Target, a bacterial plasmid stabilization protein: MEITFYPSFIKSFKKKIKNDKSLIIHFQEKLDIFKENPYDTRLKTHKLTGKLKDMYSFSISYDIRIIFSFYEKDKVIFEDVGTHDEVY

Starting binder, a nanobody: QVQLQESGGGLVQPGGSLRLSCAASGSEFSITAIGWYRQPPGKQREWVATIYVADLAEYADSVKGRFAISRDNAKNTVYLQMNDLKPEDTAVYYCNAEEGDVQSWGQGTQVTVSS

The two are predicted to dock like this:
Amino acid sequence: MEITFYPSFIKSFKKKIKNDKSLIIHFQEKLDIFKENPYDTRLKTHKLTGKLKDMYSFSISYDIRIIFSFYEKDKVIFEDVGTHDEVY
Amino acid sequence: QVQLQESGGGLVQPGGSLRLSCAASGSEFSITAIGWYRQPPGKQREWVATIYVADLAEYADSVKGRFAISRDNAKNTVYLQMNDLKPEDTAVYYCNAEEGDVQSWGQGTQVTVSS
């Protein structure tokens, strides 16, 4: 699984996650799971609708989700991260 | 307290390559943001690159495509692979660890790019 981090993701990561040790640990743990299987049930991955209909999200904590899309079968783009209200 | 030790500097010809190492001791290395900064002769220190968790990394525009930062959590070490070196890359290179508002700095390693 190859992951590309878009500038929008990096900006949100630095704002919301970078200085929060708990969220950093959750991000690392979920990213390791994601690299093995992006549909692992622990991630609660689902396809989005509306404006984001070609995108997916997965959970890194109770209220923080990553928005991603597939570029190819094993290649993904991380597009944003934040709470439900921040990313939808 | 985090201690940082840089190594791998030296004299290299233009177009050459060097790999710098930043060995860290103590604390939560695997989740700590580690950066490289440089101070050219007679100039202020400038940011070069930072690696966050996993492979998430950022680079200054002046080094994009030529430098690559990487992390080996088993060795508590961050590397800066510097390719296609130019005279303007001549500087003392420092690594830096960020934990929230706290920063730790290494002693620096000299890189000189000259004919």
């Amino acid at each position: 699984m190859e992951i590309t981090f878009y500038p929008s993701f990096i900006k949100s990561f630095k704002k919301k996650i970078k200085n929060d040790k708990s969220l950093i640990i959750h991000f690392q743990e979920k990213l390791d799971i994601f690299k093995e299987n992006p549909y692992d049930t622990r991630l609660k991955t689902h396809k989005l609708t509306g404006k984001l209909k070609d995108m997916y999200s997965f959970s890194i904590s109770y209220d923080i989700r990553i928005i991603f899309s597939f570029y190819e079968k094993d290649k993904v783009i991380f597009e944003d991260v934040g709470t439900h209200d921040e990313v939808y | 307290q985090v201690q940082l030790q840089e190594s791998g500097g030296g004299l290299v010809q233009p177009g050459g390559s060097l790999r710098l190492s930043c060995a860290a001791s103590g604390s939560e290395f695997s989740i700590t943001a580690i950066g490289w900064y440089r101070q050219p002769p007679g100039k202020q220190r400038e940011w070069v690159a930072t690696i966050y968790v996993a492979d998430l990394a950022e680079y200054a525009d002046s080094v994009k495509g030529r430098f690559a930062i990487s992390r080996d959590n088993a060795k508590n070490t961050v590397y800066l692979q510097m390719n296609d070196l130019k005279p303007e890359d001549t500087a003392v290179y420092y690594c830096n660890a960020e934990e929230g508002d706290v920063q730790s700095w290494g002693q620096g390693t000299q890189v000189t790019v000259s004919s």

The site is mostly helical. It combines the target's hydrophobic F5, F9, I10, F13, I24, F27 and L31 with its polar or charged K14, K18, N19, Q28, D32 and K35. Numbering runs sequentially along each chain and follows no antibody scheme. All structures and binding effects here are computed, and none has been measured. Each variant is made from, and compared with, the working design, meaning the best one so far.

Q: What does E58Y/G100A do to the starting nanobody?

A: The predicted effect is strongly negative. In CDR2, E58 lies against target I10 and forms a salt bridge with target K14, while G100 in CDR3 only grazes target N19. The variant has no reliable modelled pose. Tyrosine cannot supply the negative charge, a plausible cause, though the two mutations are not tested separately.

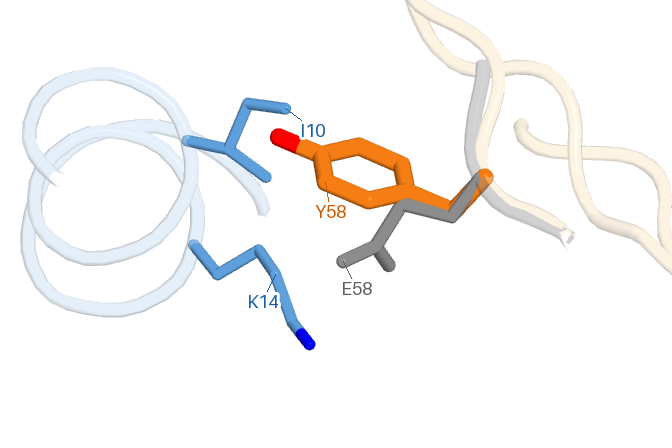
E58Y overlaid on the earlier pose, with the old side chain in gray, the new one in orange, and target I10 and K14 in blue. In every panel, a dashed line is a polar contact in that particular model; the text follows the consensus of the predictions, so the two can differ.

Q: How does Y52W/L56F, in CDR2, fare?

A: It scores below the starting design. W52 meets target F13, K14 and K18, as tyrosine does. F56 keeps leucine's contacts with target F5, I10 and F13 and adds F9 and K14. Elsewhere, binder D55 gains a salt bridge to target K35, but binder E28 and I31 lose CDR1 contacts, among other shifts. The larger rings may alter how the nanobody sits.

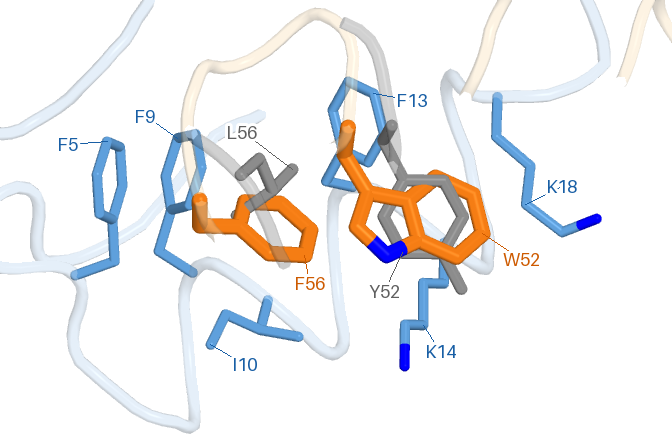
Y52W/L56F with target F5, F9, I10, F13, K14 and K18.

Q: What comes of T32V/A57I?

A: It is predicted to improve binding and becomes the working design. T32 in CDR1 has no consistent contact, whereas V32 rests against target K18 and I24. Replacing a hydroxyl with a methyl probably suits these carbon-rich side chains. In CDR2, position 57 goes from no lasting contact to brushing target I10, and either mutation could contribute. The gain comes even though binder E28 loses its salt bridge to target K21 and binder I31 leaves target I24 and I25.

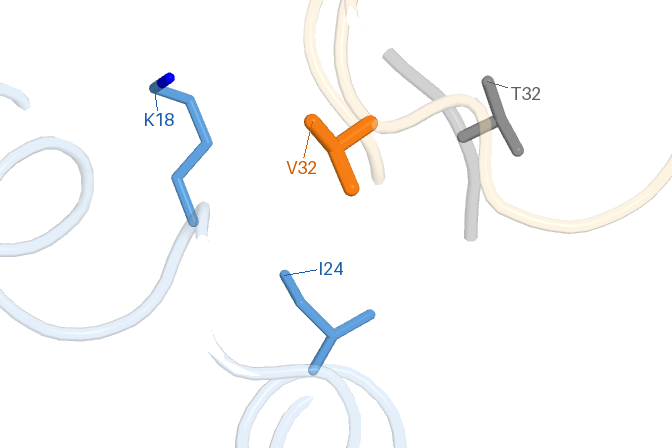
T32V beside target K18 and I24.

Q: What happens with L56E/I57V?

A: It ranks far lower, and its placement on the target is uncertain. In the working design, L56 nestles against target F5, F9 and F13, where a carboxylate would likely shed water without finding a charged partner. I57 only skims target I10, so shortening it seems the lesser suspect.

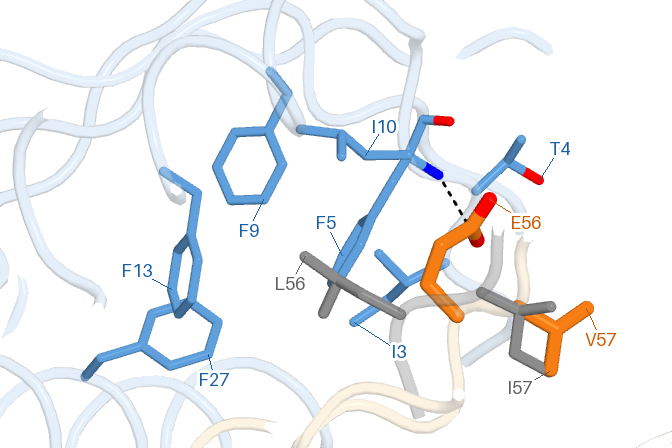
L56E/I57V near target F5, F9, I10, F13 and F27.

Q: And E58L alone?

A: This mutation is expected to hurt badly. Leucine could in principle keep glutamate's contact with target I10, but it cannot pair with target K14. No dependable pose emerges, which suggests that hydrophobic contact is no substitute for this salt bridge.

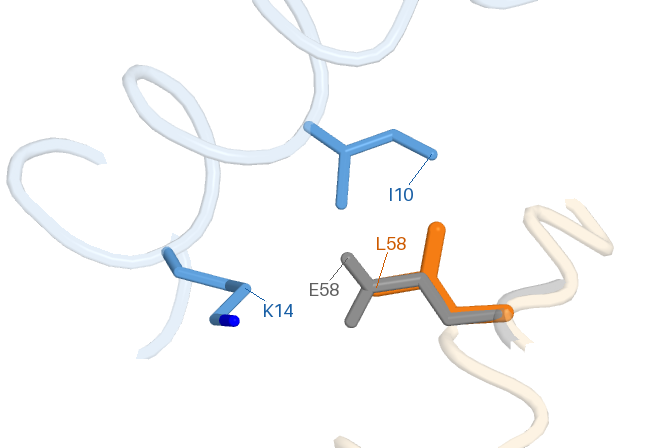
E58L overlaid on the earlier pose, beside target I10 and K14.

Q: How does A54V, in CDR2, compare?

A: It scores far below the working design. Alanine touches target F27. Valine keeps that contact and adds target F13, while its binder neighbour V53 loses F13. A side chain that branches close to the backbone may crowd the loop, although the contacts alone do not explain so large a drop.

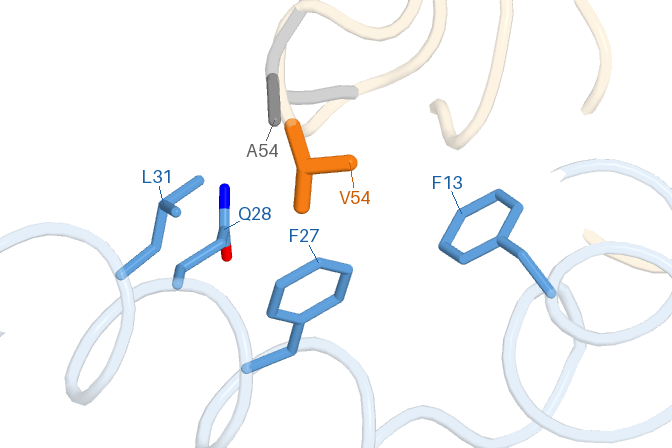
A54V with target F13, F27, Q28 and L31.

Q: What is the effect of L56E/I57L?

A: It is predicted to impair binding severely, and no clear binding mode is found. Position 57, in marginal contact with target I10, receives a different hydrophobic residue this time. The mutation shared with L56E/I57V puts a charge where leucine meets target F5, F9 and F13, making it the likelier cause of both results.

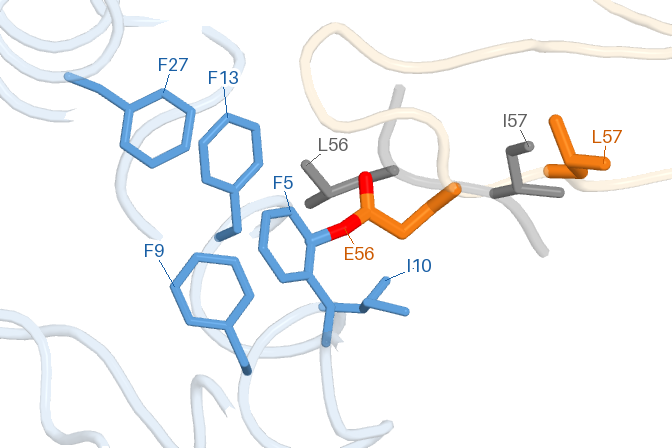
L56E/I57L near target F5, F9, I10, F13 and F27.

Q: Where does E58L/E98T rank?

A: Far lower, with no trustworthy pose. It removes the acids that pair with target lysines: E58 with K14, and E98, in CDR3, with K18. Since E58L alone already brings a large predicted loss, this variant says little about E98T.

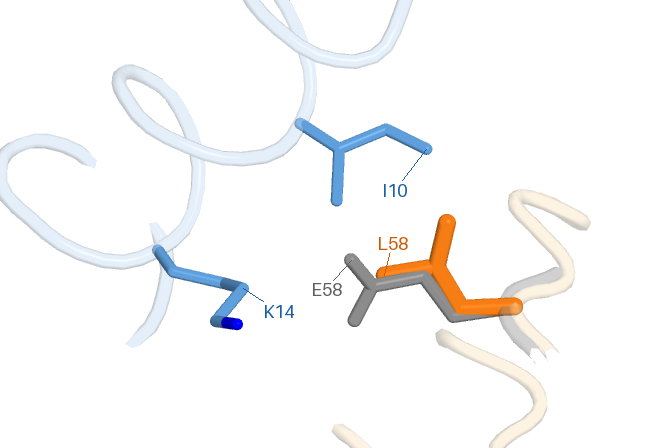
E58L placed on the earlier pose, with target I10 and K14.

Q: What about E58Q?

A: The predicted effect is large and negative. Glutamine has nearly the shape of the glutamate that meets target I10 and K14, and it can still form hydrogen bonds, yet the complex cannot be modelled reliably. This is the clearest sign that the charge itself matters at binder position 58.

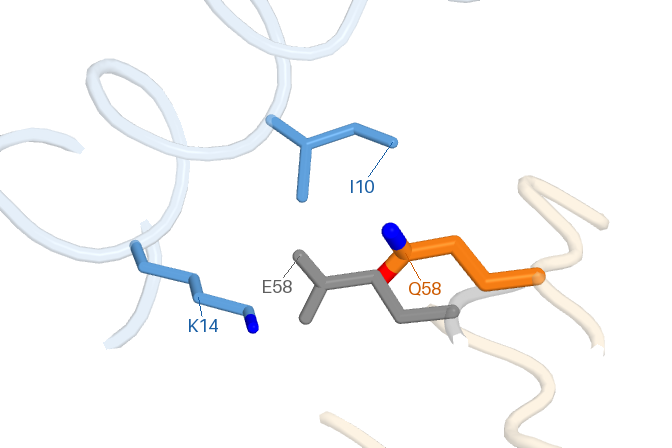
E58Q beside target I10 and K14.

Q: How does Y52S/L56K score?

A: Far below the working design, and without a well-defined pose. Serine removes the ring that lies against target F13, K14 and K18, while lysine brings a charge to leucine's place beside target F5, F9 and F13. Either could disrupt the hydrophobic centre of the interface.

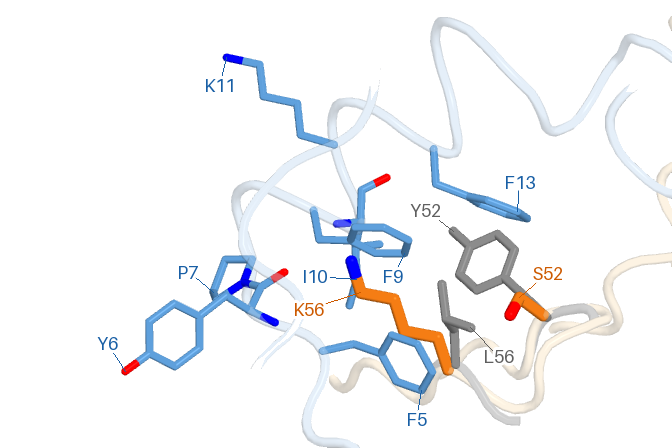
Y52S/L56K overlaid on the earlier pose, near target F5, F9, I10 and F13.

Q: What does Y52R/I57P do?

A: It is expected to hurt greatly, and the nanobody's position becomes uncertain. Tyrosine contacts target F13, K14 and K18, so an arginine there may be repelled by the lysines. I57 has little contact with target I10 to lose, but proline restricts the backbone and could distort CDR2.

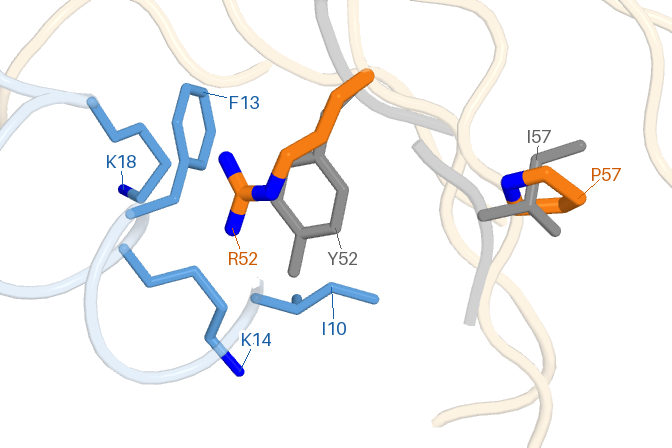
Y52R/I57P placed on the earlier pose, with target I10, F13, K14 and K18.

Q: What happens with L56M?

A: The variant ranks higher, and M56 is carried forward. Methionine retains leucine's contacts with target F5, F9 and F13 and also reaches I10 and F27. Its longer, unbranched, flexible side chain probably fits more fully among the aromatic rings while remaining nonpolar.

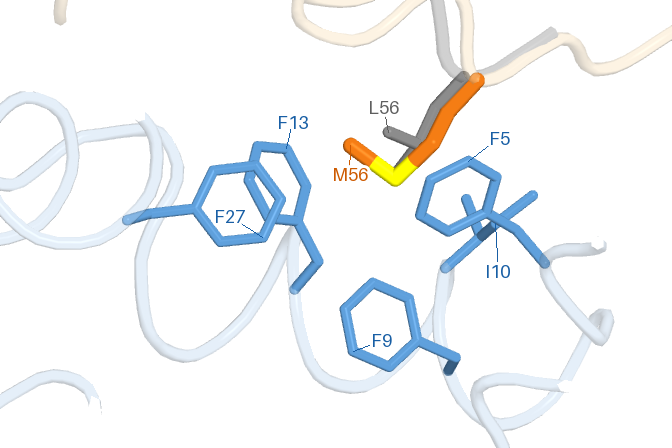
L56M among target F5, F9, I10, F13 and F27.

Q: And M56T?

A: It is predicted to impair binding sharply, leaving no credible pose. Threonine is short, branched and partly polar, so it likely cannot span the surface that methionine covers across target F5, F9, I10, F13 and F27.

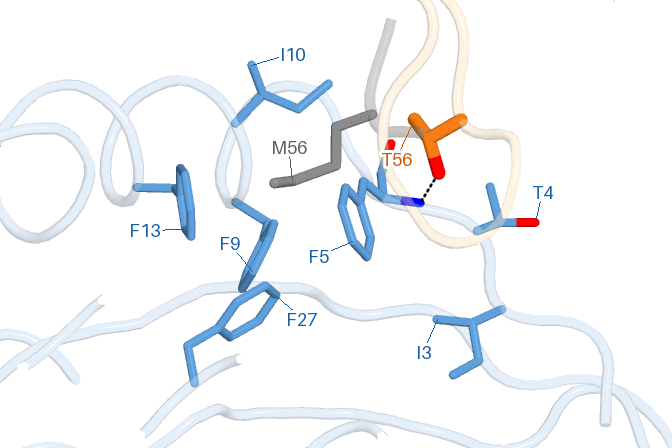
M56T among target F5, F9, I10, F13 and F27.

Q: How does A54Q/D101Y fare?

A: The predicted effect is positive, and both mutations join the working design. Where alanine touches only target F27, Q54 lies along F27, Q28 and L31 and hydrogen-bonds to target Q28 and K35. Unlike valine, glutamine is slender near the backbone, which may let it reach polar partners without crowding the loop. In CDR3, Y101 settles against target N19, which aspartate scarcely reaches. Neither mutation is tried alone, so the credit cannot be divided.

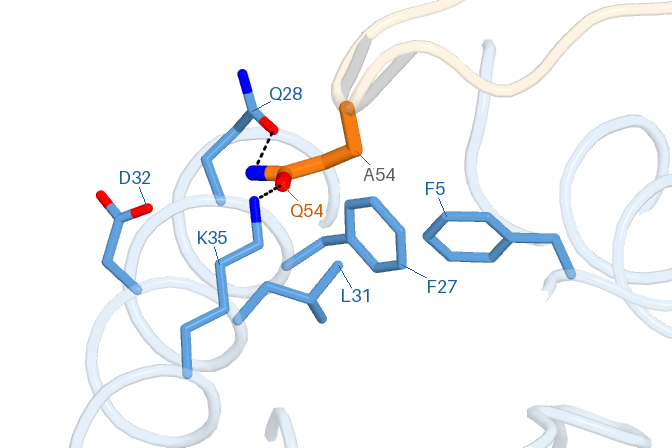
A54Q with target F27, Q28, L31, D32 and K35.

Q: What comes of Y52R/M56L?

A: It ranks far lower and yields no reliable complex. Returning to leucine probably gives up methionine's reach to target I10 and F27, but earlier working designs tolerate leucine. Suspicion therefore falls mainly on arginine, which replaces a ring lying against target I10, F13, K14 and K18 with a positive charge.

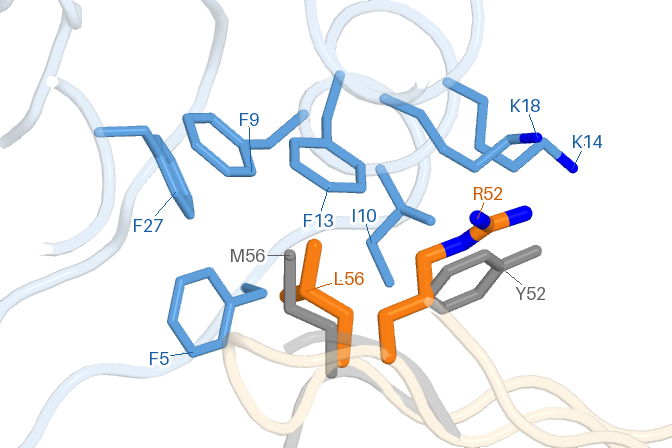
Y52R/M56L overlaid on the earlier pose, with target F5, F9, I10, F13, K14, K18 and F27.

Q: What is the effect of V32T/E98Q?

A: It scores far below the working design, with no settled pose. V32 contacts target K18 and I24, and E98 forms a salt bridge with that same lysine. Making one residue more polar and neutralizing the other may loosen the hold on target K18, though their separate effects are unknown.

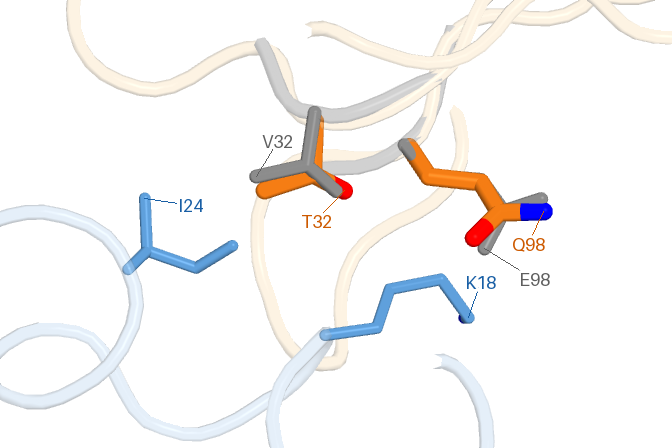
V32T/E98Q placed on the earlier pose, beside target K18 and I24.

The best design overall carries T32V/A54Q/L56M/A57I/D101Y. It ranks far higher than the starting nanobody, and its interface is predicted with confidence.

Final sequence: QVQLQESGGGLVQPGGSLRLSCAASGSEFSIVAIGWYRQPPGKQREWVATIYVQDMIEYADSVKGRFAISRDNAKNTVYLQMNDLKPEDTAVYYCNAEEGYVQSWGQGTQVTVSS

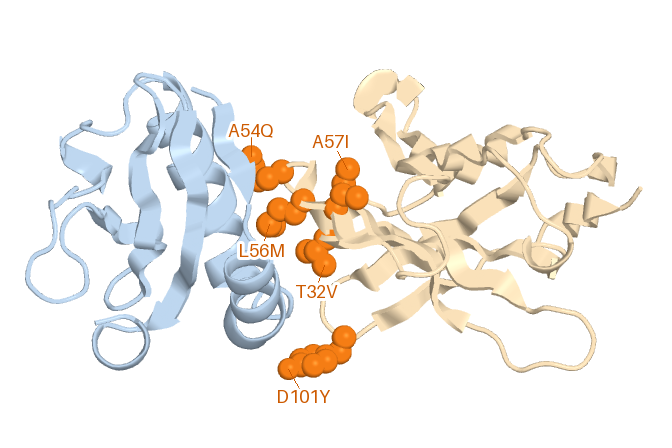
The whole final complex, with the target in pale blue, the binder in pale orange, and side chains that differ from the start as orange spheres.

Against this target, the predictions favor a hydrophobic CDR2 core supported by acidic residues. Binder position 56 does best with a long, flexible, nonpolar side chain, methionine, among the target's phenylalanines, while binder Y52 and V53 also cover target F13. Binder E58 appears to need its negative charge opposite target K14. E98 opposite target K18 looks worth keeping too, though it is only changed alongside other positions.

Around that core, the predictions favor a small hydrophobic V32 near target I24, a long polar Q54 reaching target Q28 and K35, an aromatic Y101 against target N19, and I57, all on the evidence of paired mutations. They disfavor a charged or short polar residue at binder position 56, a neutral one at 58, and valine at 54. Every variant that replaces Y52 also ranks lower, always with a second mutation, so tyrosine remains the best-supported choice there.